Target, N-acetylglutamate synthase: MPTYHNKIFRPVQNTGNGETSSETRFHYQQSGNILSAAYQGGRIIQGHLLGLVDESGCIDMVYHQINDRGEIMTGKCHSIPEILPNGKIRLHEKWAWTSGDMSEGYSVIEEV

Starting nanobody, numbered sequentially along the chain: ELQLVESGGGLVQAGGSLTVSCAASGFTFESLLSGWSRQAPGKERELVAAIWKGGTLAYADTVKGRFTISRDNAKNTLYLQMNSLKPEDTAMYYCAKVVDENFGAYFYWGQGTQVTVSG

All structures and outcomes here are computed predictions, and none has been measured in an experiment.

## D100G

Q: What happens when D100G removes a side chain from the binder's CDR3 loop?

A: The swap is predicted to destabilize the complex greatly. Asp100 hydrogen-bonds to target Ser56, while the glycine variant has no reliable placement on the target. Either the lost bond or glycine's extra flexibility could be responsible.

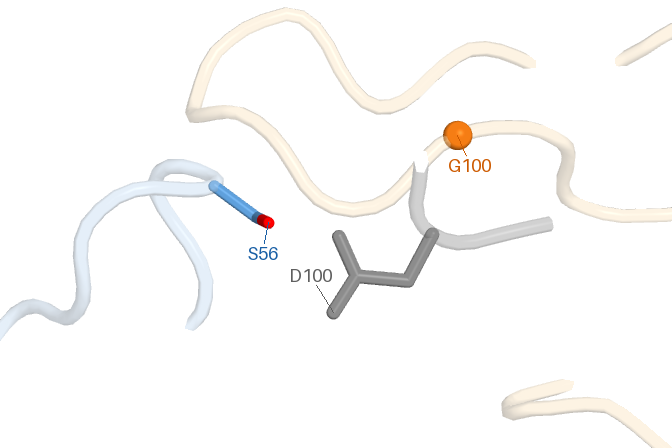
D100G overlaid on the earlier pose near target Ser56, with the old side chain in gray, the new residue in orange and the target in blue. Each close-up shows one of several predicted models, with close polar atoms joined by dashes; the text follows the consensus of the predictions, so the two can differ.

## F107E

Q: Can CDR3 take a negative charge through F107E?

A: No, a large destabilization is predicted. Phe107 rests against target Ile80, Pro81, Glu82 and His92, and with glutamate no clear binding mode emerges. An acid probably covers this patch poorly and may repel Glu82.

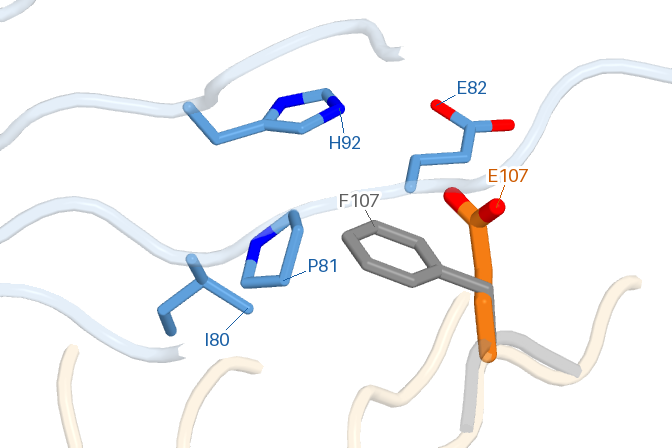
F107E overlaid on the earlier pose, with target Ile80, Pro81, Glu82 and His92.

## G104R

Q: How does G104R, which adds a long basic side chain to CDR3, fare?

A: It is predicted to stabilize the complex and becomes the best design so far. Gly104 only grazes target Glu55 and Ser56, whereas Arg104 makes a backbone hydrogen bond to Ser56. Replacing glycine may steady the loop in a shape suited to that bond.

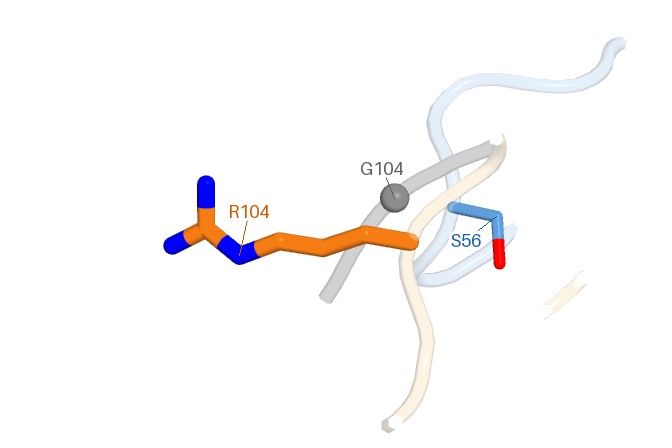
G104R beside target Ser56.

## F103N

Q: With Arg104 kept, what does F103N do next door?

A: This variant is predicted to be far less stable as a complex. Phe103 lies against target Glu55 and makes a backbone hydrogen bond to Ser56; with asparagine, the binder's position becomes uncertain. In this setting, the ring may help hold CDR3 in shape.

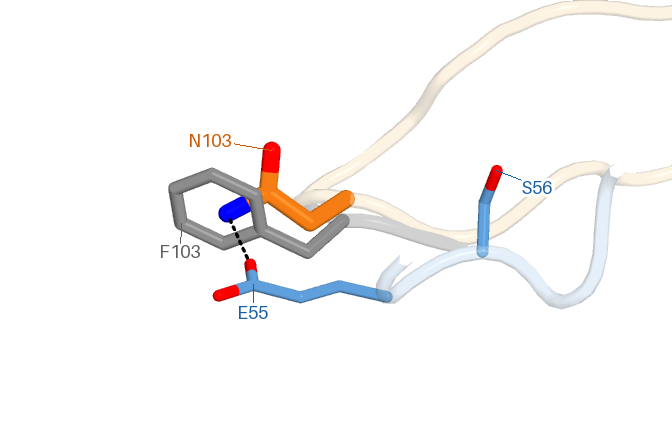
F103N with target Glu55 and Ser56.

## F107L

Q: Is a hydrophobic side chain without a ring enough, as in F107L?

A: No, leucine is predicted to destabilize the complex severely. Phenylalanine's fit against target Ile80, Pro81, Glu82 and His92 gives way to no dependable arrangement, suggesting that a broad, flat shape matters here.

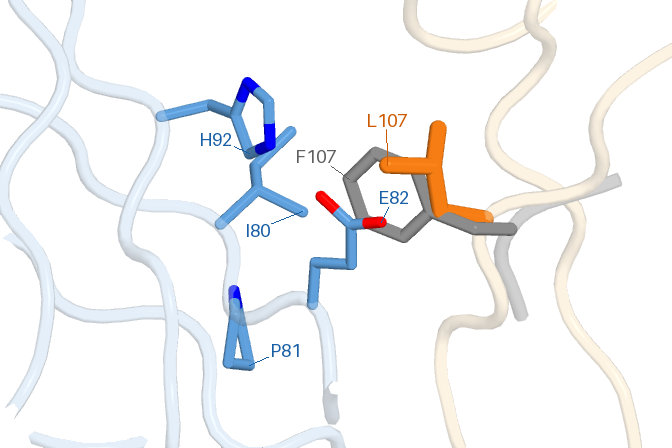
F107L overlaid on the earlier pose, among target Ile80, Pro81, Glu82 and His92.

## L33F

Q: What about enlarging a CDR1 residue with L33F?

A: Predicted stability falls sharply. Leu33 lightly brushes target Ile80 and His92, and the phenylalanine variant cannot be placed with confidence. The ring might crowd neighboring binder residues that use the same surface.

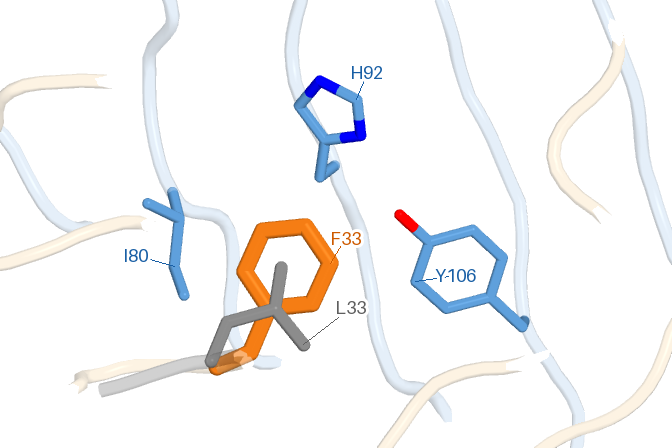
L33F with target Ile80, His92 and Tyr106.

## F107V

Q: How does a compact, branched side chain do in F107V?

A: It is predicted to destabilize the complex greatly. No convincing bound arrangement remains, probably because valine is too short to span target Ile80, Pro81, Glu82 and His92 as phenylalanine does.

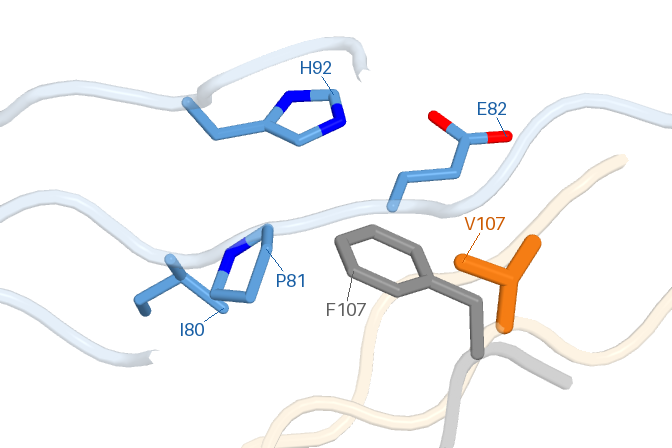
F107V facing target Ile80, Pro81, Glu82 and His92.

## W52D, A105L and F107R

Q: What follows from combining W52D in CDR2 with A105L and F107R in CDR3?

A: A large destabilization is predicted, leaving the new contacts uncertain. Beforehand, Trp52 covers target His78, Ile80, His92, Glu93, Lys94 and Tyr106, Ala105 skims Ser56, Cys58 and Ile80, and Phe107 occupies its patch around Pro81. Trading two aromatic residues for charged ones is a plausible cause, though the three effects cannot be separated.

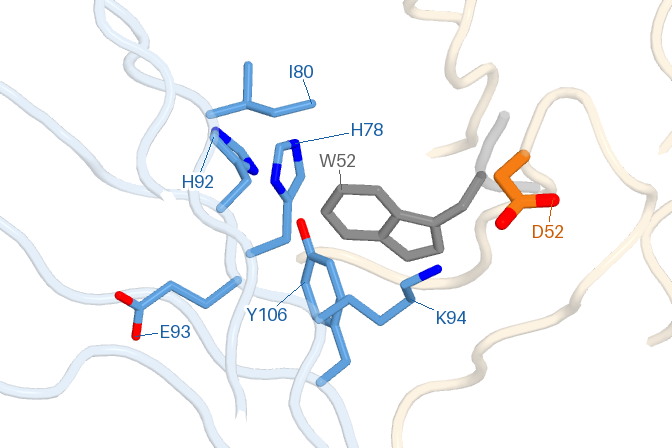
W52D overlaid on the earlier pose, with target His78, Ile80, His92, Glu93, Lys94 and Tyr106.

## L32F, T56Q and R104H

Q: What if all three CDRs change at once, through L32F, T56Q and R104H?

A: Together the swaps are predicted to destabilize the complex severely. In the best design so far, Leu32 just reaches target Cys58 and Ile80, Thr56 leans on target Lys94, and Arg104 has its backbone bond to target Ser56. The variant has no well-defined placement, and no single swap can be blamed.

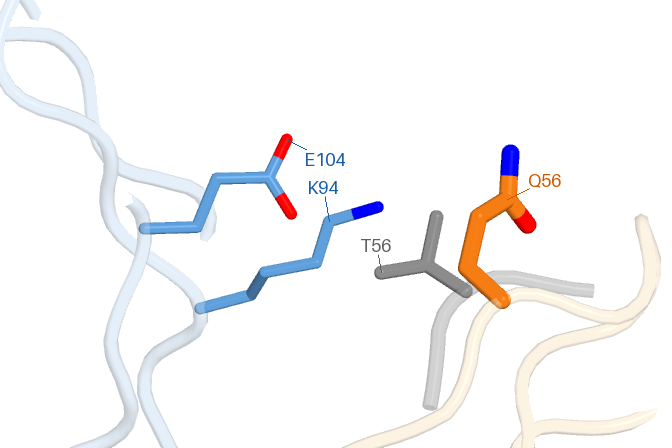
T56Q overlaid on the earlier pose, near target Lys94 and Glu104.

## F107W

Q: How does the complex respond to the larger ring system of F107W?

A: Tryptophan is predicted to stabilize it, and the swap is carried forward with Arg104. Trp107 keeps the packing against target Ile80, Pro81, Glu82 and His92 and adds a hydrogen bond to the Pro81 backbone. Binder Ala105 also settles against Pro81. The likely advantage is that indole offers both a flat face and an NH donor, which phenylalanine's ring lacks.

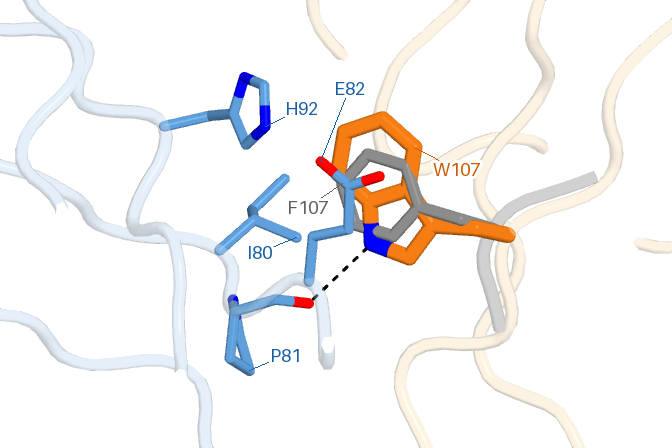
F107W with target Ile80, Pro81, Glu82 and His92.

## A105H

Q: What does a bigger, polar residue bring to CDR3 in A105H?

A: It is predicted to destabilize the complex. Ala105 sits against target Pro81, while histidine instead contacts Ser56 and Cys58 and hydrogen-bonds to Ser56. Meanwhile, binder Asp100 loses its bond to Ser56, and Trp52 loses contact with target His78. The new contacts apparently do not repay the disturbance.

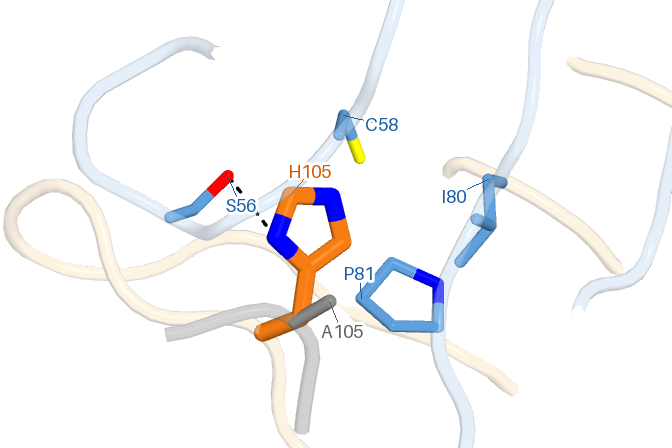
A105H among target Ser56, Cys58, Ile80 and Pro81.

## L32M, F103N and Y106V

Q: What results from L32M in CDR1 together with F103N and Y106V in CDR3?

A: The combination is predicted to stabilize the complex and becomes the best design so far. Met32 packs against target Cys58, which leucine hardly reaches. Asn103 lies against target Glu55 as phenylalanine does, and binder position 106 has no lasting target contact before or after.

Methionine's flexible reach may help, but no variant isolates it. F103N, very damaging alone in an earlier design, is accommodated here, so its effect seems to depend on the surrounding sequence.

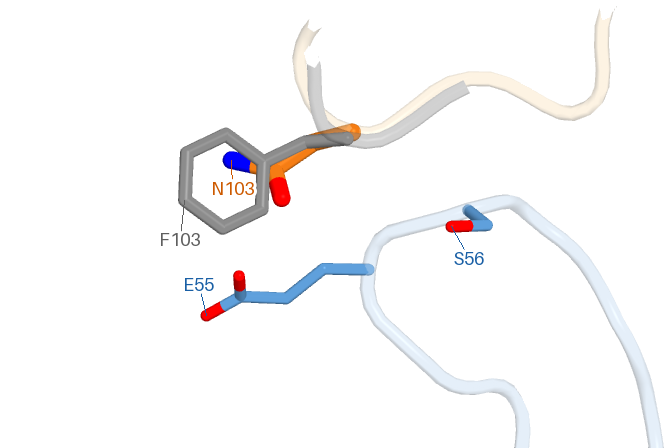
F103N beside target Glu55 and Ser56.

## W107T

Q: Can a small hydrogen-bond donor stand in for tryptophan in W107T?

A: No, the predicted destabilization is large. Threonine hydrogen-bonds to target Glu82 but gives up tryptophan's broad packing and its bond to Pro81. The binder shifts: Met32 leaves target Cys58, and framework Glu44 loses its salt bridge to target Arg10, though it also escapes the like charge of Glu110. A polar contact seems a poor substitute for the ring.

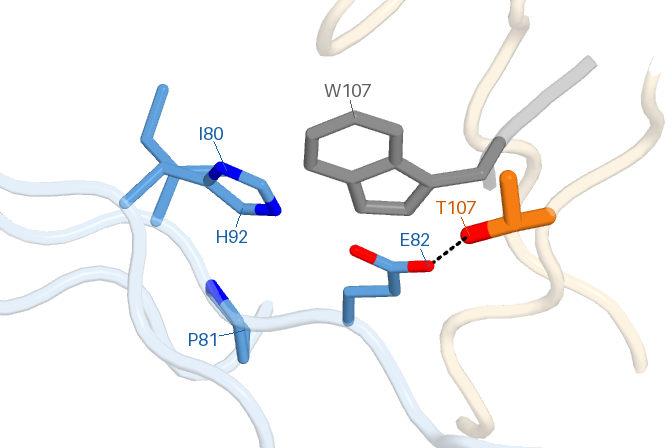
W107T with target Ile80, Pro81, Glu82 and His92.

## W52M

Q: What happens when W52M puts a flexible hydrophobic chain in CDR2?

A: The complex is predicted to be greatly destabilized. Trp52 presses on target His78, Ile80, Glu93 and Lys94, whereas methionine only brushes Ile80, Lys94 and Tyr106. Binder Leu33 gains packing on Ile80 and Leu57 gains a backbone hydrogen bond to Lys94, but these apparently cannot replace the wide indole surface.

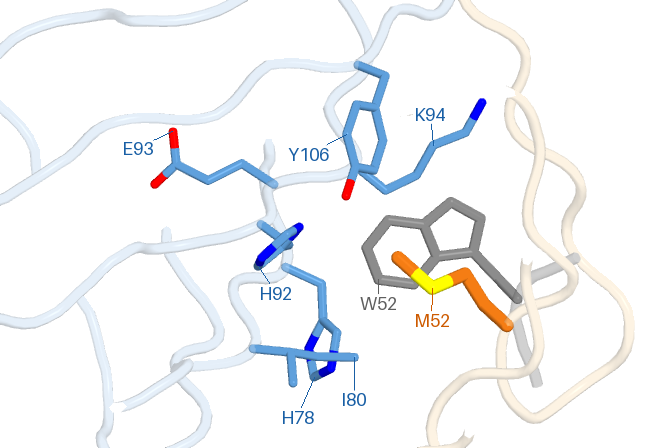
W52M with target His78, Ile80, His92, Glu93, Lys94 and Tyr106.

## N103D

Q: Does turning a CDR3 amide into an acid, N103D, matter?

A: Predicted stability is about the same, and Asn103 stays. Both residues rest against target Glu55. Aspartate brings a like charge close to it, but surrounding water may soften the repulsion.

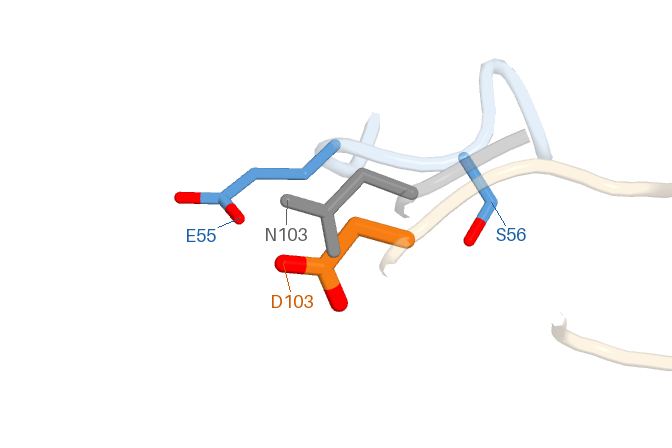
N103D near target Glu55 and Ser56.

## Y59L

Q: What is the effect of removing a CDR2 ring with Y59L?

A: Essentially no change is predicted, so Tyr59 is retained. Tyrosine grazes target Thr15, and leucine grazes both Thr15 and target Tyr106, consistent with a peripheral position. Binder Met32 gains contact with target Ile80 without evident benefit.

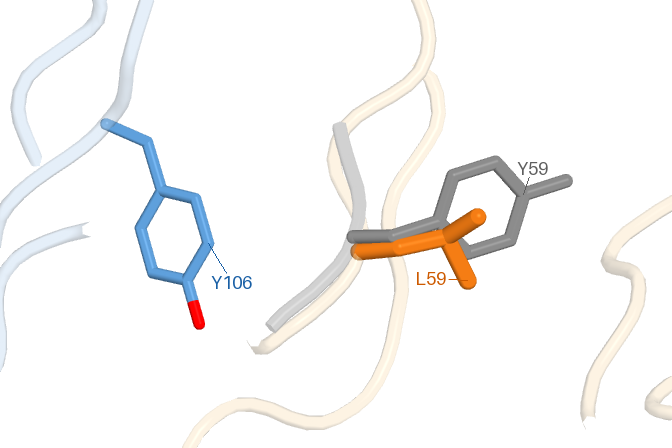
Y59L beside target Tyr106.

## V98F

Q: How does added bulk near the start of CDR3, V98F, play out?

A: It is predicted to destabilize the complex severely. Val98 scarcely meets target Ile80, while phenylalanine packs against Cys58 and Ile80, and binder Leu33 also gains contact with Ile80. However, Met32 loses target Cys58, Trp107 loses its packing on target Pro81, and framework Arg45 loses its backbone hydrogen bond to target Arg90. The ring seems to displace more useful contacts.

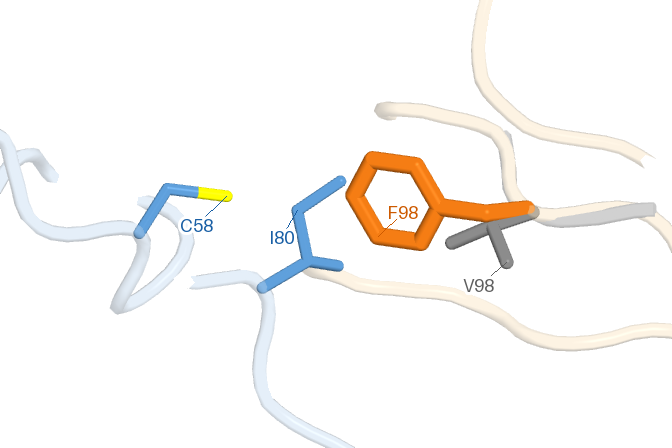
V98F with target Cys58 and Ile80.

## D100V

Q: What happens when D100V replaces the CDR3 aspartate with a branched, nonpolar residue?

A: The swap leaves predicted stability roughly unchanged, and Asp100 stays. Valine makes no persistent target contact, so the hydrogen bond to target Ser56 disappears, as does Asn103's packing on target Glu55. That bond looks dispensable here. The cost of D100G may therefore reflect flexibility, although the two swaps are made in different backgrounds.

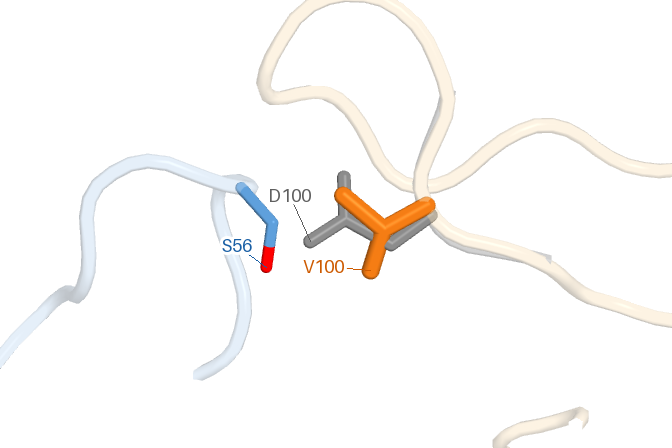
D100V near target Ser56.

## What the target wants

The best design overall carries L32M, F103N, G104R, Y106V and F107W, and is predicted to form a far more stable complex than the starting nanobody.

Its sequence: ELQLVESGGGLVQAGGSLTVSCAASGFTFESMLSGWSRQAPGKERELVAAIWKGGTLAYADTVKGRFTISRDNAKNTLYLQMNSLKPEDTAMYYCAKVVDENNRAVWYWGQGTQVTVSG

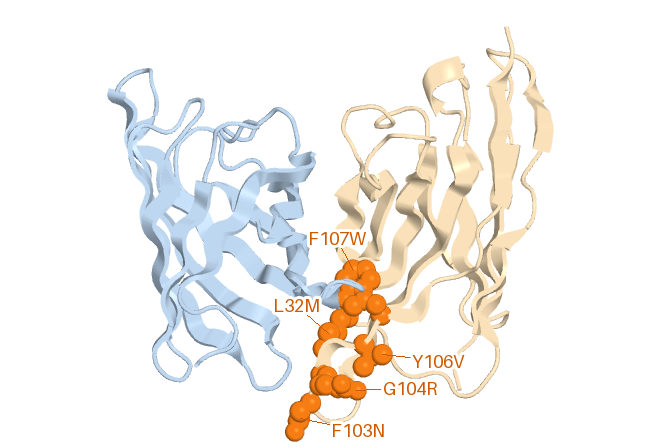
The final complex, with the target in pale blue, the binder in pale orange and side chains that differ from the start as orange spheres.

Above all, the predictions favor two large aromatic residues on the binder. Trp52 covers target His78, Ile80, Glu93 and Lys94, while Trp107 covers Ile80, Pro81, Glu82 and His92 and hydrogen-bonds to the Pro81 backbone. Around them, they favor a small Ala105 against target Pro81 and arginine over glycine at 104. Met32 against target Cys58, Asn103 against target Glu55 and binder Val106 are supported only as a group.

Other binder contacts are present but never varied. Glu44 forms salt bridges with target Arg10 and Arg90, and Arg45 with target Glu82. Leu47 and Ala58 rest on target Tyr106, and Asp61 meets target Thr15 and Gly16.

The predictions tolerate Y59L, N103D and D100V without gain. They argue against smaller or charged replacements at binder positions 52 and 107, extra ring bulk at 33, 98 or 105, and glycine at 100.